Nanobody mutations against an ABM domain-containing protein

The target was an ABM domain-containing protein from a Candidatus Saccharibacteria bacterium.

Target sequence: MYRYIWKIKLKGGVTEQDLVDHWRESSTVLQEYPGALGTHLHRTRGEENSYFAVAEWESQAARDAMAEDVNAGVSDRSKRWLKFAKNDDFGLVDPRFAGEEIGVVLPKNQK

Starting nanobody, numbered sequentially along the chain: DVQLQASGGGSVQAGGSLRLSCVASQNISKFLETGWYRQVPGSQRERVALILAQEPDYAGSVEGRFTISRDNAKNSIYLQMNNLKPEDSAVYYCRAEGDFSYWGQGTQVTVSS

In silico complex, binder last:
């Protein structure tokens, strides 16, 4: 499991719903790439107009392959995503953390 | 890990121009985001310009004056800075996603009145 965390600081006048609608459309395209395992958008506690998204991938290689295709901009999928990337109404998008999962602890299931 | 080497800074009069270059140690085609940040002593680094895939995004204070570009074949990221102001004086850093611990050495930009 490889996770990638993006911070998003909204510009004034942009609503949370505007962000959710845009993020959903653009992220749906990225989830079509092999190895995508979903993404989750969150409000940042204690900071106004601040959000973060956690994207999950089967591996770093899977995520890197998506990024290479998007950067090349020649596939139909990358062209669809680029239509959403042009919108800067949301303010600063900044990657904060990325890394490979090296361990997991789950709740015990008593049933 | 990716090492990034920023260059092209210097001293210039207000209204002047500079072009910053950043050369990566690895192929940058796998990096979705690349960008430029700047820092004045005693402050946190702030975003100047970001290119997400092929789409640039600028801080409001530099929009219309600065142009970010990316050349994957040369493993390079550029920042063209026009109509420079004294408040643009800072150390400029380039960044690519995937190595959040290593910022490399910056390049000093000094703009005099």
């Amino acid at each position: 499991m490889y996770r990638y965390i993006w911070k998003i600081k909204l510009k004034g006048g942009v609503t949370e719903q505007d962000l959710v609608d845009h993020w959903r459309e653009s992220s749906t395209v990225l989830q079509e790439y092999p190895g995508a395992l979903g993404t989750h958008l969150h409000r940042t506690r204690g900071e106004e107009n601040s959000y973060f998204a956690v994207a999950e991938w089967e591996s770093q290689a899977a995520r890197d392959a998506m990024a290479e295709d998007v950067n090349a901009g020649v596939s139909d999928r990358s062209k669809r995503w680029l239509k959403f990337a042009k919108n800067d109404d949301f303010g600063l998008v900044d990657p904060r953390f990325a890394g490979e999962e090296i361990g997991v602890v789950l709740p015990k299931n008593q049933k | 890990d990716v090492q990034l080497q920023a260059s092209g800074g210097g001293s210039v009069q207000a209204g002047g121009s500079l072009r910053l270059s950043c050369v990566a140690s690895q192929n940058i085609s796998k990096f979705l985001e690349t960008g430029w940040y700047r820092q004045v002593p005693g402050s946190q680094r702030e975003r100047v310009a970001l290119i997400l895939a092929q789409e640039p995004d600028y801080a409001g204070s530099v929009e219309g004056r600065f142009t970010i570009s990316r050349d994957n074949a040369k493993n390079s990221i550029y920042l063209q800075m026009n109509n420079l102001k004294p408040e643009d004086s800072a150390v400029y850093y380039c960044r690519a996603e995937g190595d959040f611990s290593y910022w490399g050495q910056g390049t000093q930009v000094t703009v005099s009145s």

All structures and binding effects described here were computed, and none was measured.

Trial 1. Mutating the binder's leucine 32 to aspartate in CDR1 and aspartate 57 to lysine in CDR2 gave a large predicted loss. Leu32 had rested against the target's Ala67 and Val70, while Asp57 lay near the like-charged target residue Asp88. The variant could not be placed reliably. A charge on the nonpolar patch may have cost more than relieving the repulsion gained, though neither mutation was tested alone. The starting design remained the running best.

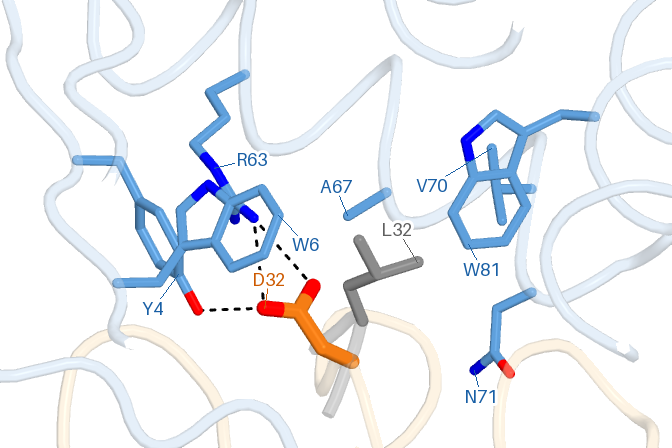
Leucine 32 to aspartate near the target's Ala67, Val70 and Trp81, with the old side chain gray, the new one orange and target residues blue. Dashes in these pictures mark polar contacts in a single prediction; a bond that most other predictions lack is treated as absent in the text.

Trial 2. With aspartate 99 to valine in CDR3, computed binding went down sharply, and the mutation was dropped. Asp99 had made no consistent contact with the target, yet the valine variant had no dependable binding pose. The contacts did not explain this result.

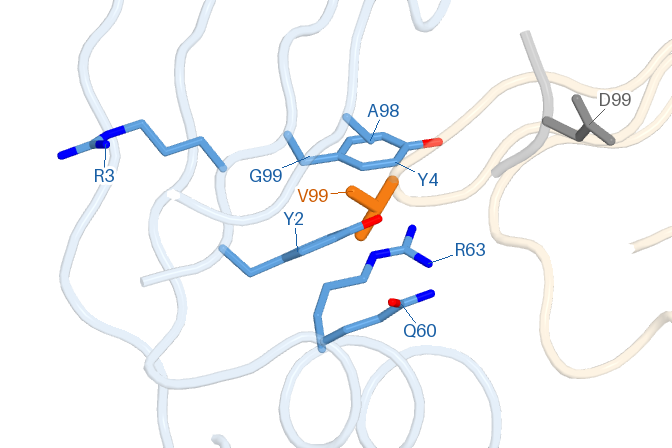
Aspartate 99 to valine, overlaid on the earlier pose, near the target's Tyr4 and Arg63.

Trial 3. Phenylalanine 31 to asparagine in CDR1 was predicted to be harmless. Both residues hydrogen-bonded to the target's Asn71 through their backbone, which probably explained why an aromatic ring could give way to a small amide. The running best stayed unchanged.

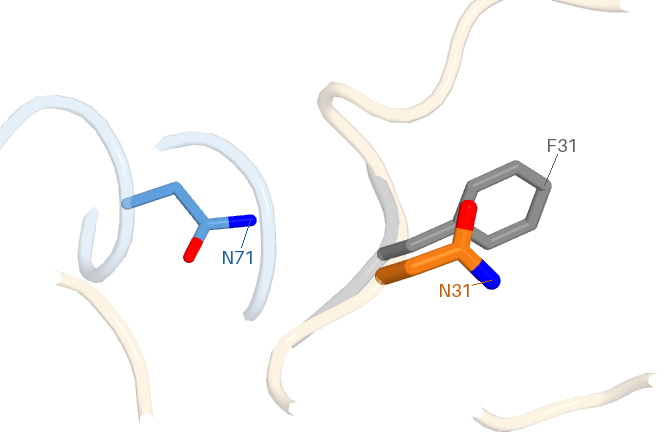
Phenylalanine 31 to asparagine beside the target's Asn71.

Trial 4. Serine 29 to glutamate in CDR1, together with phenylalanine 100 to glutamate in CDR3, made the nanobody far less likely to bind, by the model. Ser29 had formed a backbone hydrogen bond to the target's Asn71, and Phe100 had lain against the target's Tyr4 and the strand from Pro95 to Ala98. No convincing complex emerged. Carboxylate may have suited that largely nonpolar surface poorly, but either mutation could have been responsible, and both were discarded.

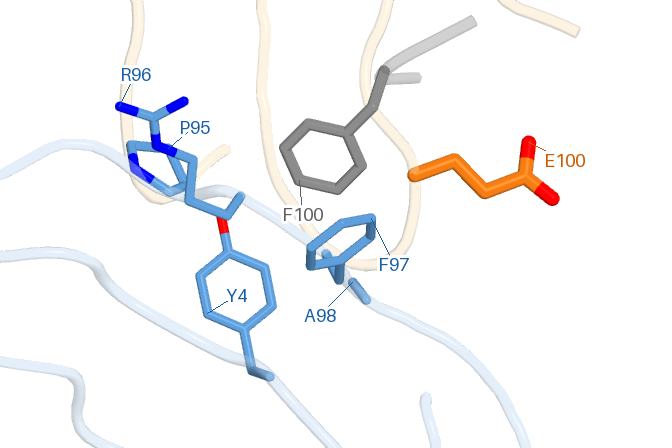
Phenylalanine 100 to glutamate, overlaid on the earlier pose, with the target's Tyr4 and Pro95 to Ala98.

Trial 5. Two CDR2 mutations, leucine 52 to phenylalanine and glutamine 54 to leucine, left computed binding about level. Phe52 kept leucine's contact with the target's Trp81 and also reached Ala85. Leu54 gave up glutamine's hydrogen bond to the backbone of the target's Asn71, packing instead against Asn71 and Leu82. Added nonpolar contact may have offset the lost bond. The pair was not kept.

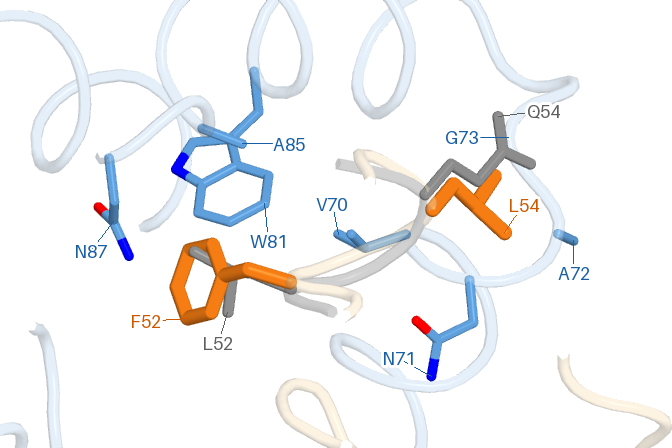
Leucine 52 to phenylalanine and glutamine 54 to leucine near the target's Asn71, Trp81 and Ala85.

Trial 6. Glutamate 33 to tyrosine in CDR1 and phenylalanine 100 to asparagine in CDR3 were together predicted to be neutral. Glu33 had only grazed the target's Trp6 and Val93, whereas Tyr33 packed against its Leu92. Asn100 lost phenylalanine's hold on the target strand, the binder's Gln54 lost its bond to Asn71, and the binder's Glu97 let go of Tyr4 and Arg63. Tyrosine may have compensated; in this combination, at least, Phe100 was dispensable. Neither mutation was carried forward.

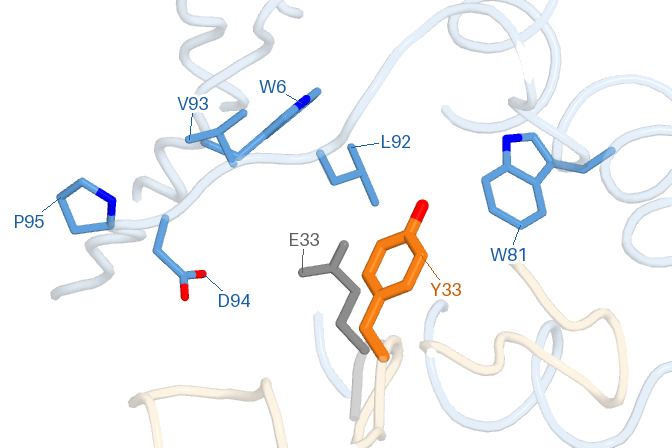
Glutamate 33 to tyrosine among the target's Trp6, Leu92 and Val93.

Trial 7. A large predicted loss followed alanine 53 to histidine in CDR2. The methyl group of Ala53 had sat against Val70 in a target helix, and with histidine the model found no trustworthy pose. The site probably lacked room for a bulky, polar ring. The starting design was retained.

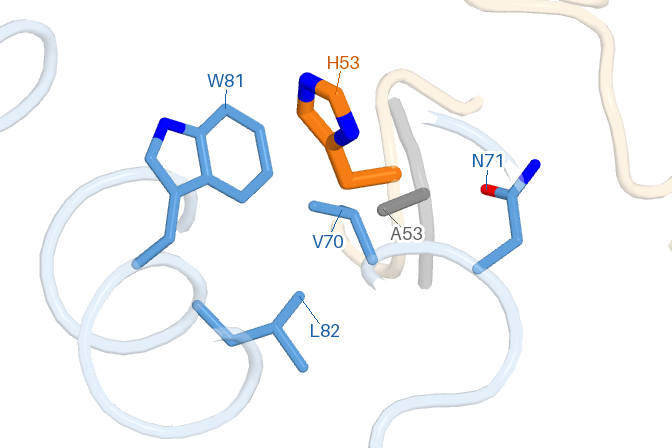
Alanine 53 to histidine, overlaid on the earlier pose, near the target's Val70, Asn71 and Leu82.

Trial 8. Isoleucine 28 to valine and leucine 32 to phenylalanine, both in CDR1, were predicted to be helpful, and the variant became the running best. Ile28 had brushed the target's Asn71, while Val28 made no lasting contact. Phe32 kept leucine's contacts with the target's Ala67 and Val70, extended to Asn71 and Trp81, and formed a backbone hydrogen bond to Asn71. The larger ring plausibly filled this helical surface better, although its effect was not isolated.

The pose also shifted. The binder's Gln44 bonded to the backbone of the target's Lys9, its Asp57 met Lys86, and its Gly98 backbone bonded to Arg63. Meanwhile the binder's Lys30 left Asp64, and its Phe31 lost the bond to Asn71.

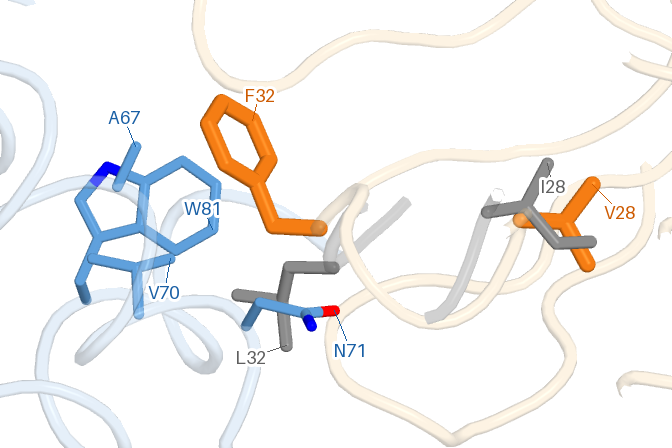
Isoleucine 28 to valine and leucine 32 to phenylalanine, with the old binder overlaid on the new pose, near the target's Ala67, Val70, Asn71 and Trp81.

Trial 9. Computed binding fell steeply with serine 29 to leucine in CDR1 and glutamine 54 to histidine in CDR2, so both were set aside. Each original residue had hydrogen-bonded to the target's Asn71, Ser29 through its backbone and Gln54 through its side chain. The variant's placement was uncertain. Disturbing both loops around Asn71 may have been too much, although leucine at 54 had been tolerated in trial 5.

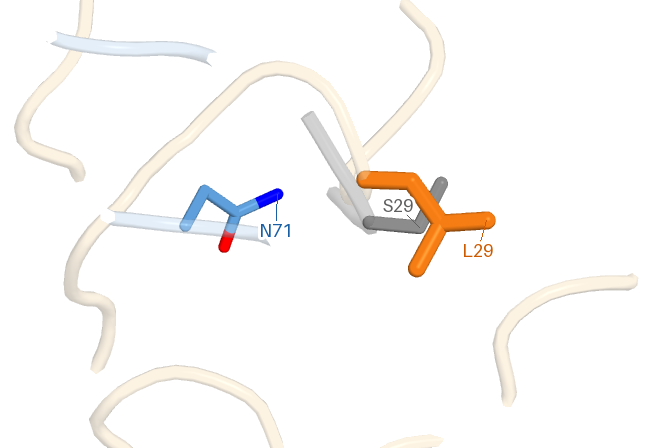
Serine 29 to leucine, overlaid on the earlier pose, beside the target's Asn71.

Trial 10. Aspartate 99 to valine in CDR3, now made on the design carrying Val28 and Phe32, was predicted to be very harmful and was not adopted. Asp99 had formed a backbone hydrogen bond to the target's Arg63, and the variant again lacked a reliable pose. Valine could in principle make the same bond, so the contacts alone left the loss unexplained.

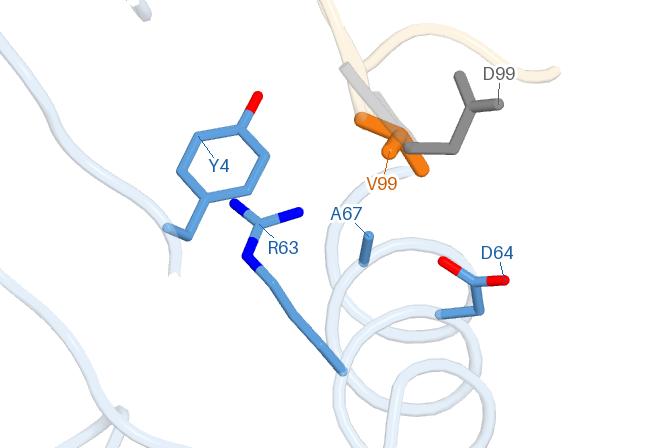
Aspartate 99 to valine near the target's Tyr4, Arg63 and Asp64.

Trial 11. Glutamate 97 to methionine in CDR3 brought a predicted gain and entered the running best. Glu97 had hydrogen-bonded to the target's Tyr4 and formed salt bridges with its Arg63 and Arg96. Met97 replaced these with packing against the target's Pro95. Exposed salt bridges often contribute little once the cost of shedding water is paid, so a flexible nonpolar chain may have served better.

Other contacts moved as well. The binder's Asp99 took over the salt bridge to Arg63, its Ala53 reached Asn71, and its Phe32 exchanged Ala67 and Asn71 for Leu82.

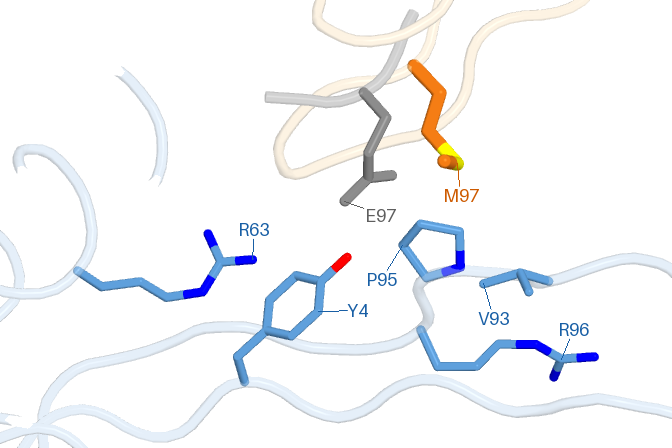
Glutamate 97 to methionine among the target's Tyr4, Arg63, Pro95 and Arg96.

Trial 12. Aspartate 99 to valine in CDR3, this time alongside Met97, made computed binding go up and gave a new running best. Asp99 had paired with the target's Arg63 but also sat near its negatively charged Asp64. Val99 removed that repulsion, packed against the target's Tyr4 and bonded to it through the backbone. The binder's Asp57 gained a hydrogen bond to the Asn87 backbone, and its Phe100 settled against Phe97.

The same mutation had produced large predicted losses in trials 2 and 10. Only Met97 distinguished this background from that of trial 10, suggesting that it had positioned the loop so that valine could fit.

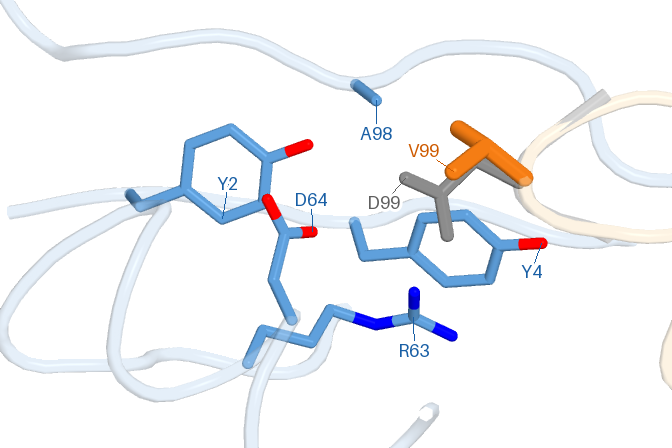
Aspartate 99 to valine with the target's Tyr4, Arg63, Asp64 and Ala98.

Trial 13. Serine 29 to glycine in CDR1 made no appreciable predicted difference. By this stage Ser29 only skimmed the target's Asn71, and glycine did likewise, so the hydroxyl group apparently contributed little. The running best kept serine.

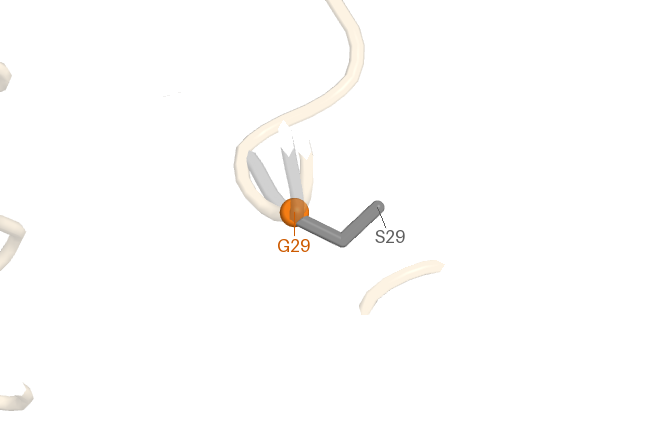
Serine 29 to glycine, with no target residue close enough to be drawn.

Trial 14. With lysine 30 to asparagine in CDR1, the nanobody was about as likely to bind, by the model. Lys30 had made a backbone hydrogen bond to the target's Asn71, which Asn30 touched only lightly. Neither that bond nor the positive charge seemed essential. Lysine was retained.

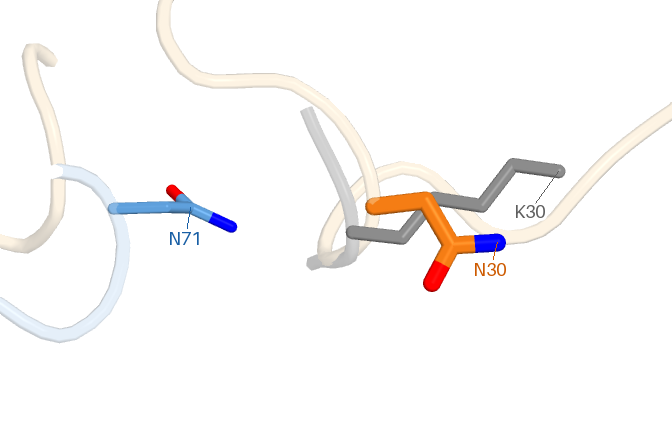
Lysine 30 to asparagine beside the target's Asn71.

Trial 15. Arginine 95 to tyrosine in CDR3 was predicted to be strongly harmful and was rejected. Arg95 had hydrogen-bonded to the backbone of the target's Val93, next to the acidic Asp94, and the variant had no credible pose. A rigid, neutral ring probably could not replace a long, positive hydrogen-bond donor there.

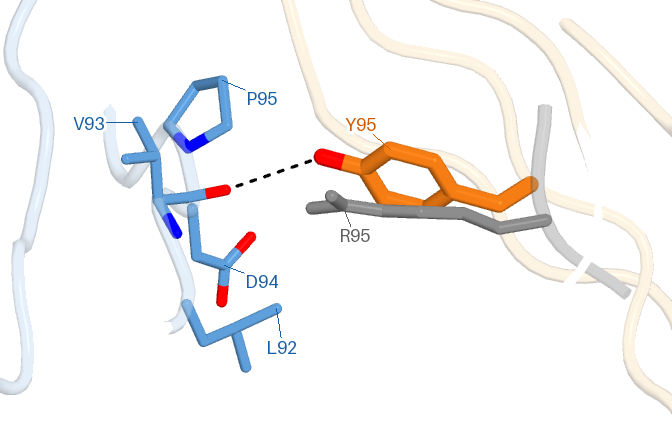
Arginine 95 to tyrosine beside the target's Leu92, Val93, Asp94 and Pro95.

Trial 16. Leucine 52 to glutamine in CDR2 sent computed binding far down, and leucine stayed. Leu52 had packed against the target's Lys86, whose side chain is hydrocarbon for most of its length. The glutamine variant could not be positioned with confidence. Since phenylalanine had been tolerated in trial 5, nonpolar character probably mattered more than exact shape.

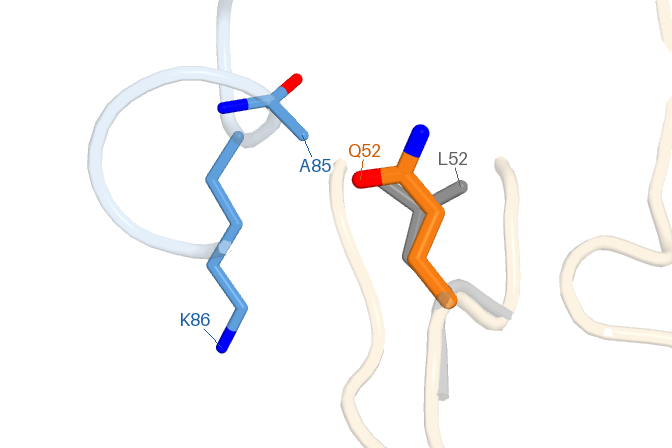
Leucine 52 to glutamine, overlaid on the earlier pose, near the target's Ala85 and Lys86.

Trial 17. Phenylalanine 31 to aspartate in CDR1 and alanine 53 to leucine in CDR2 together caused a large predicted loss. Phe31 had been in marginal contact with the target's Asn71, while Ala53 nestled against Asn71 and Leu82. No stable placement was found. Crowding at 53 would agree with trial 7, though the new charge at 31 could also have contributed. The running best stood.

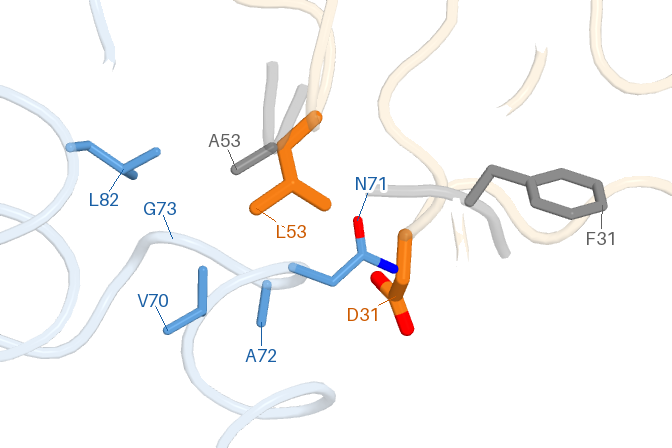
Phenylalanine 31 to aspartate and alanine 53 to leucine, overlaid on the earlier pose, near the target's Val70, Asn71 and Leu82.

Trial 18. Methionine 97 to glutamine and valine 99 to aspartate, both in CDR3, made the nanobody less likely to bind, by the model, and were not kept. Gln97 still packed against the target's Pro95. Asp99 preserved the backbone bond to the target's Tyr4 and regained the Arg63 salt bridge, but lost the packing on Tyr4 and again approached Asp64. Consistent with trial 12, nonpolar contact here appeared to be worth more than an ion pair with a like charge nearby.

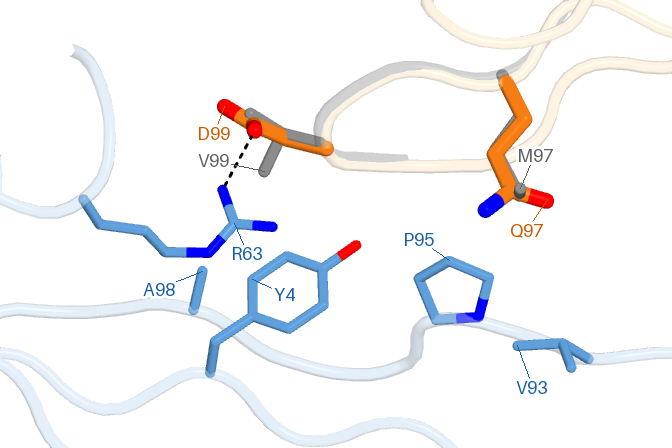
Methionine 97 to glutamine and valine 99 to aspartate near the target's Tyr4, Arg63 and Pro95.

The best design overall came from trial 12 and differed from the start by Val28, Phe32, Met97 and Val99. It was far more likely to bind than the starting nanobody, by the model, and its interface was predicted with confidence.

Final sequence: DVQLQASGGGSVQAGGSLRLSCVASQNVSKFFETGWYRQVPGSQRERVALILAQEPDYAGSVEGRFTISRDNAKNSIYLQMNNLKPEDSAVYYCRAMGVFSYWGQGTQVTVSS

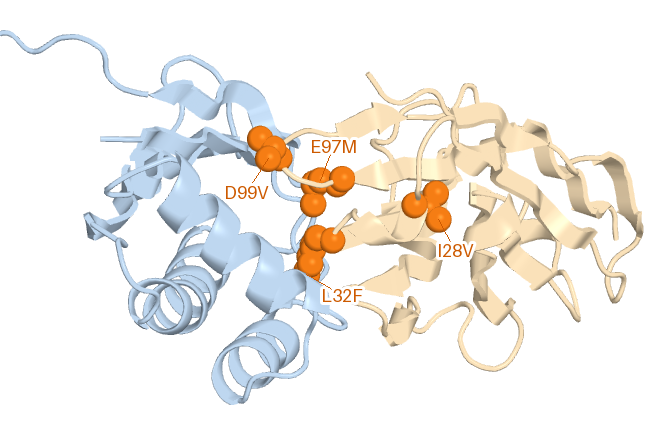
The whole final complex, with the target pale blue, the binder pale orange and side chains that differ from the start as orange spheres.

Against this target, the predictions favored nonpolar contact on two surfaces. On the helices, they favored an aromatic residue at binder position 32, introduced together with Val28, against the target's Val70, Trp81 and Leu82. Beside it they favored a small residue at 53 against Asn71 and Leu82, and a nonpolar one at 52 against Lys86. On the strands, they favored methionine at 97 against the target's Pro95 and, only with that in place, valine at 99 against Tyr4. The binder's Phe100 covered Phe97 and Ala98, though it had been replaceable in one earlier combination, and its framework residues Tyr37 and Trp103 covered Leu92.

Among the polar contacts, the clearest predicted preference was for arginine at binder position 95, bonded to the target's Val93 backbone. The binder's Gln44 and Asp57 bonded to the backbones of Lys9 and Asn87, and its Gln54 to Asn71. Binder positions 29 to 31 tolerated the small, neutral replacements tried singly. The predictions argued against bulk at 53, a polar residue at 52, an aromatic ring at 95, and keeping acidic residues at 97 and 99 merely to pair with the target's Arg63.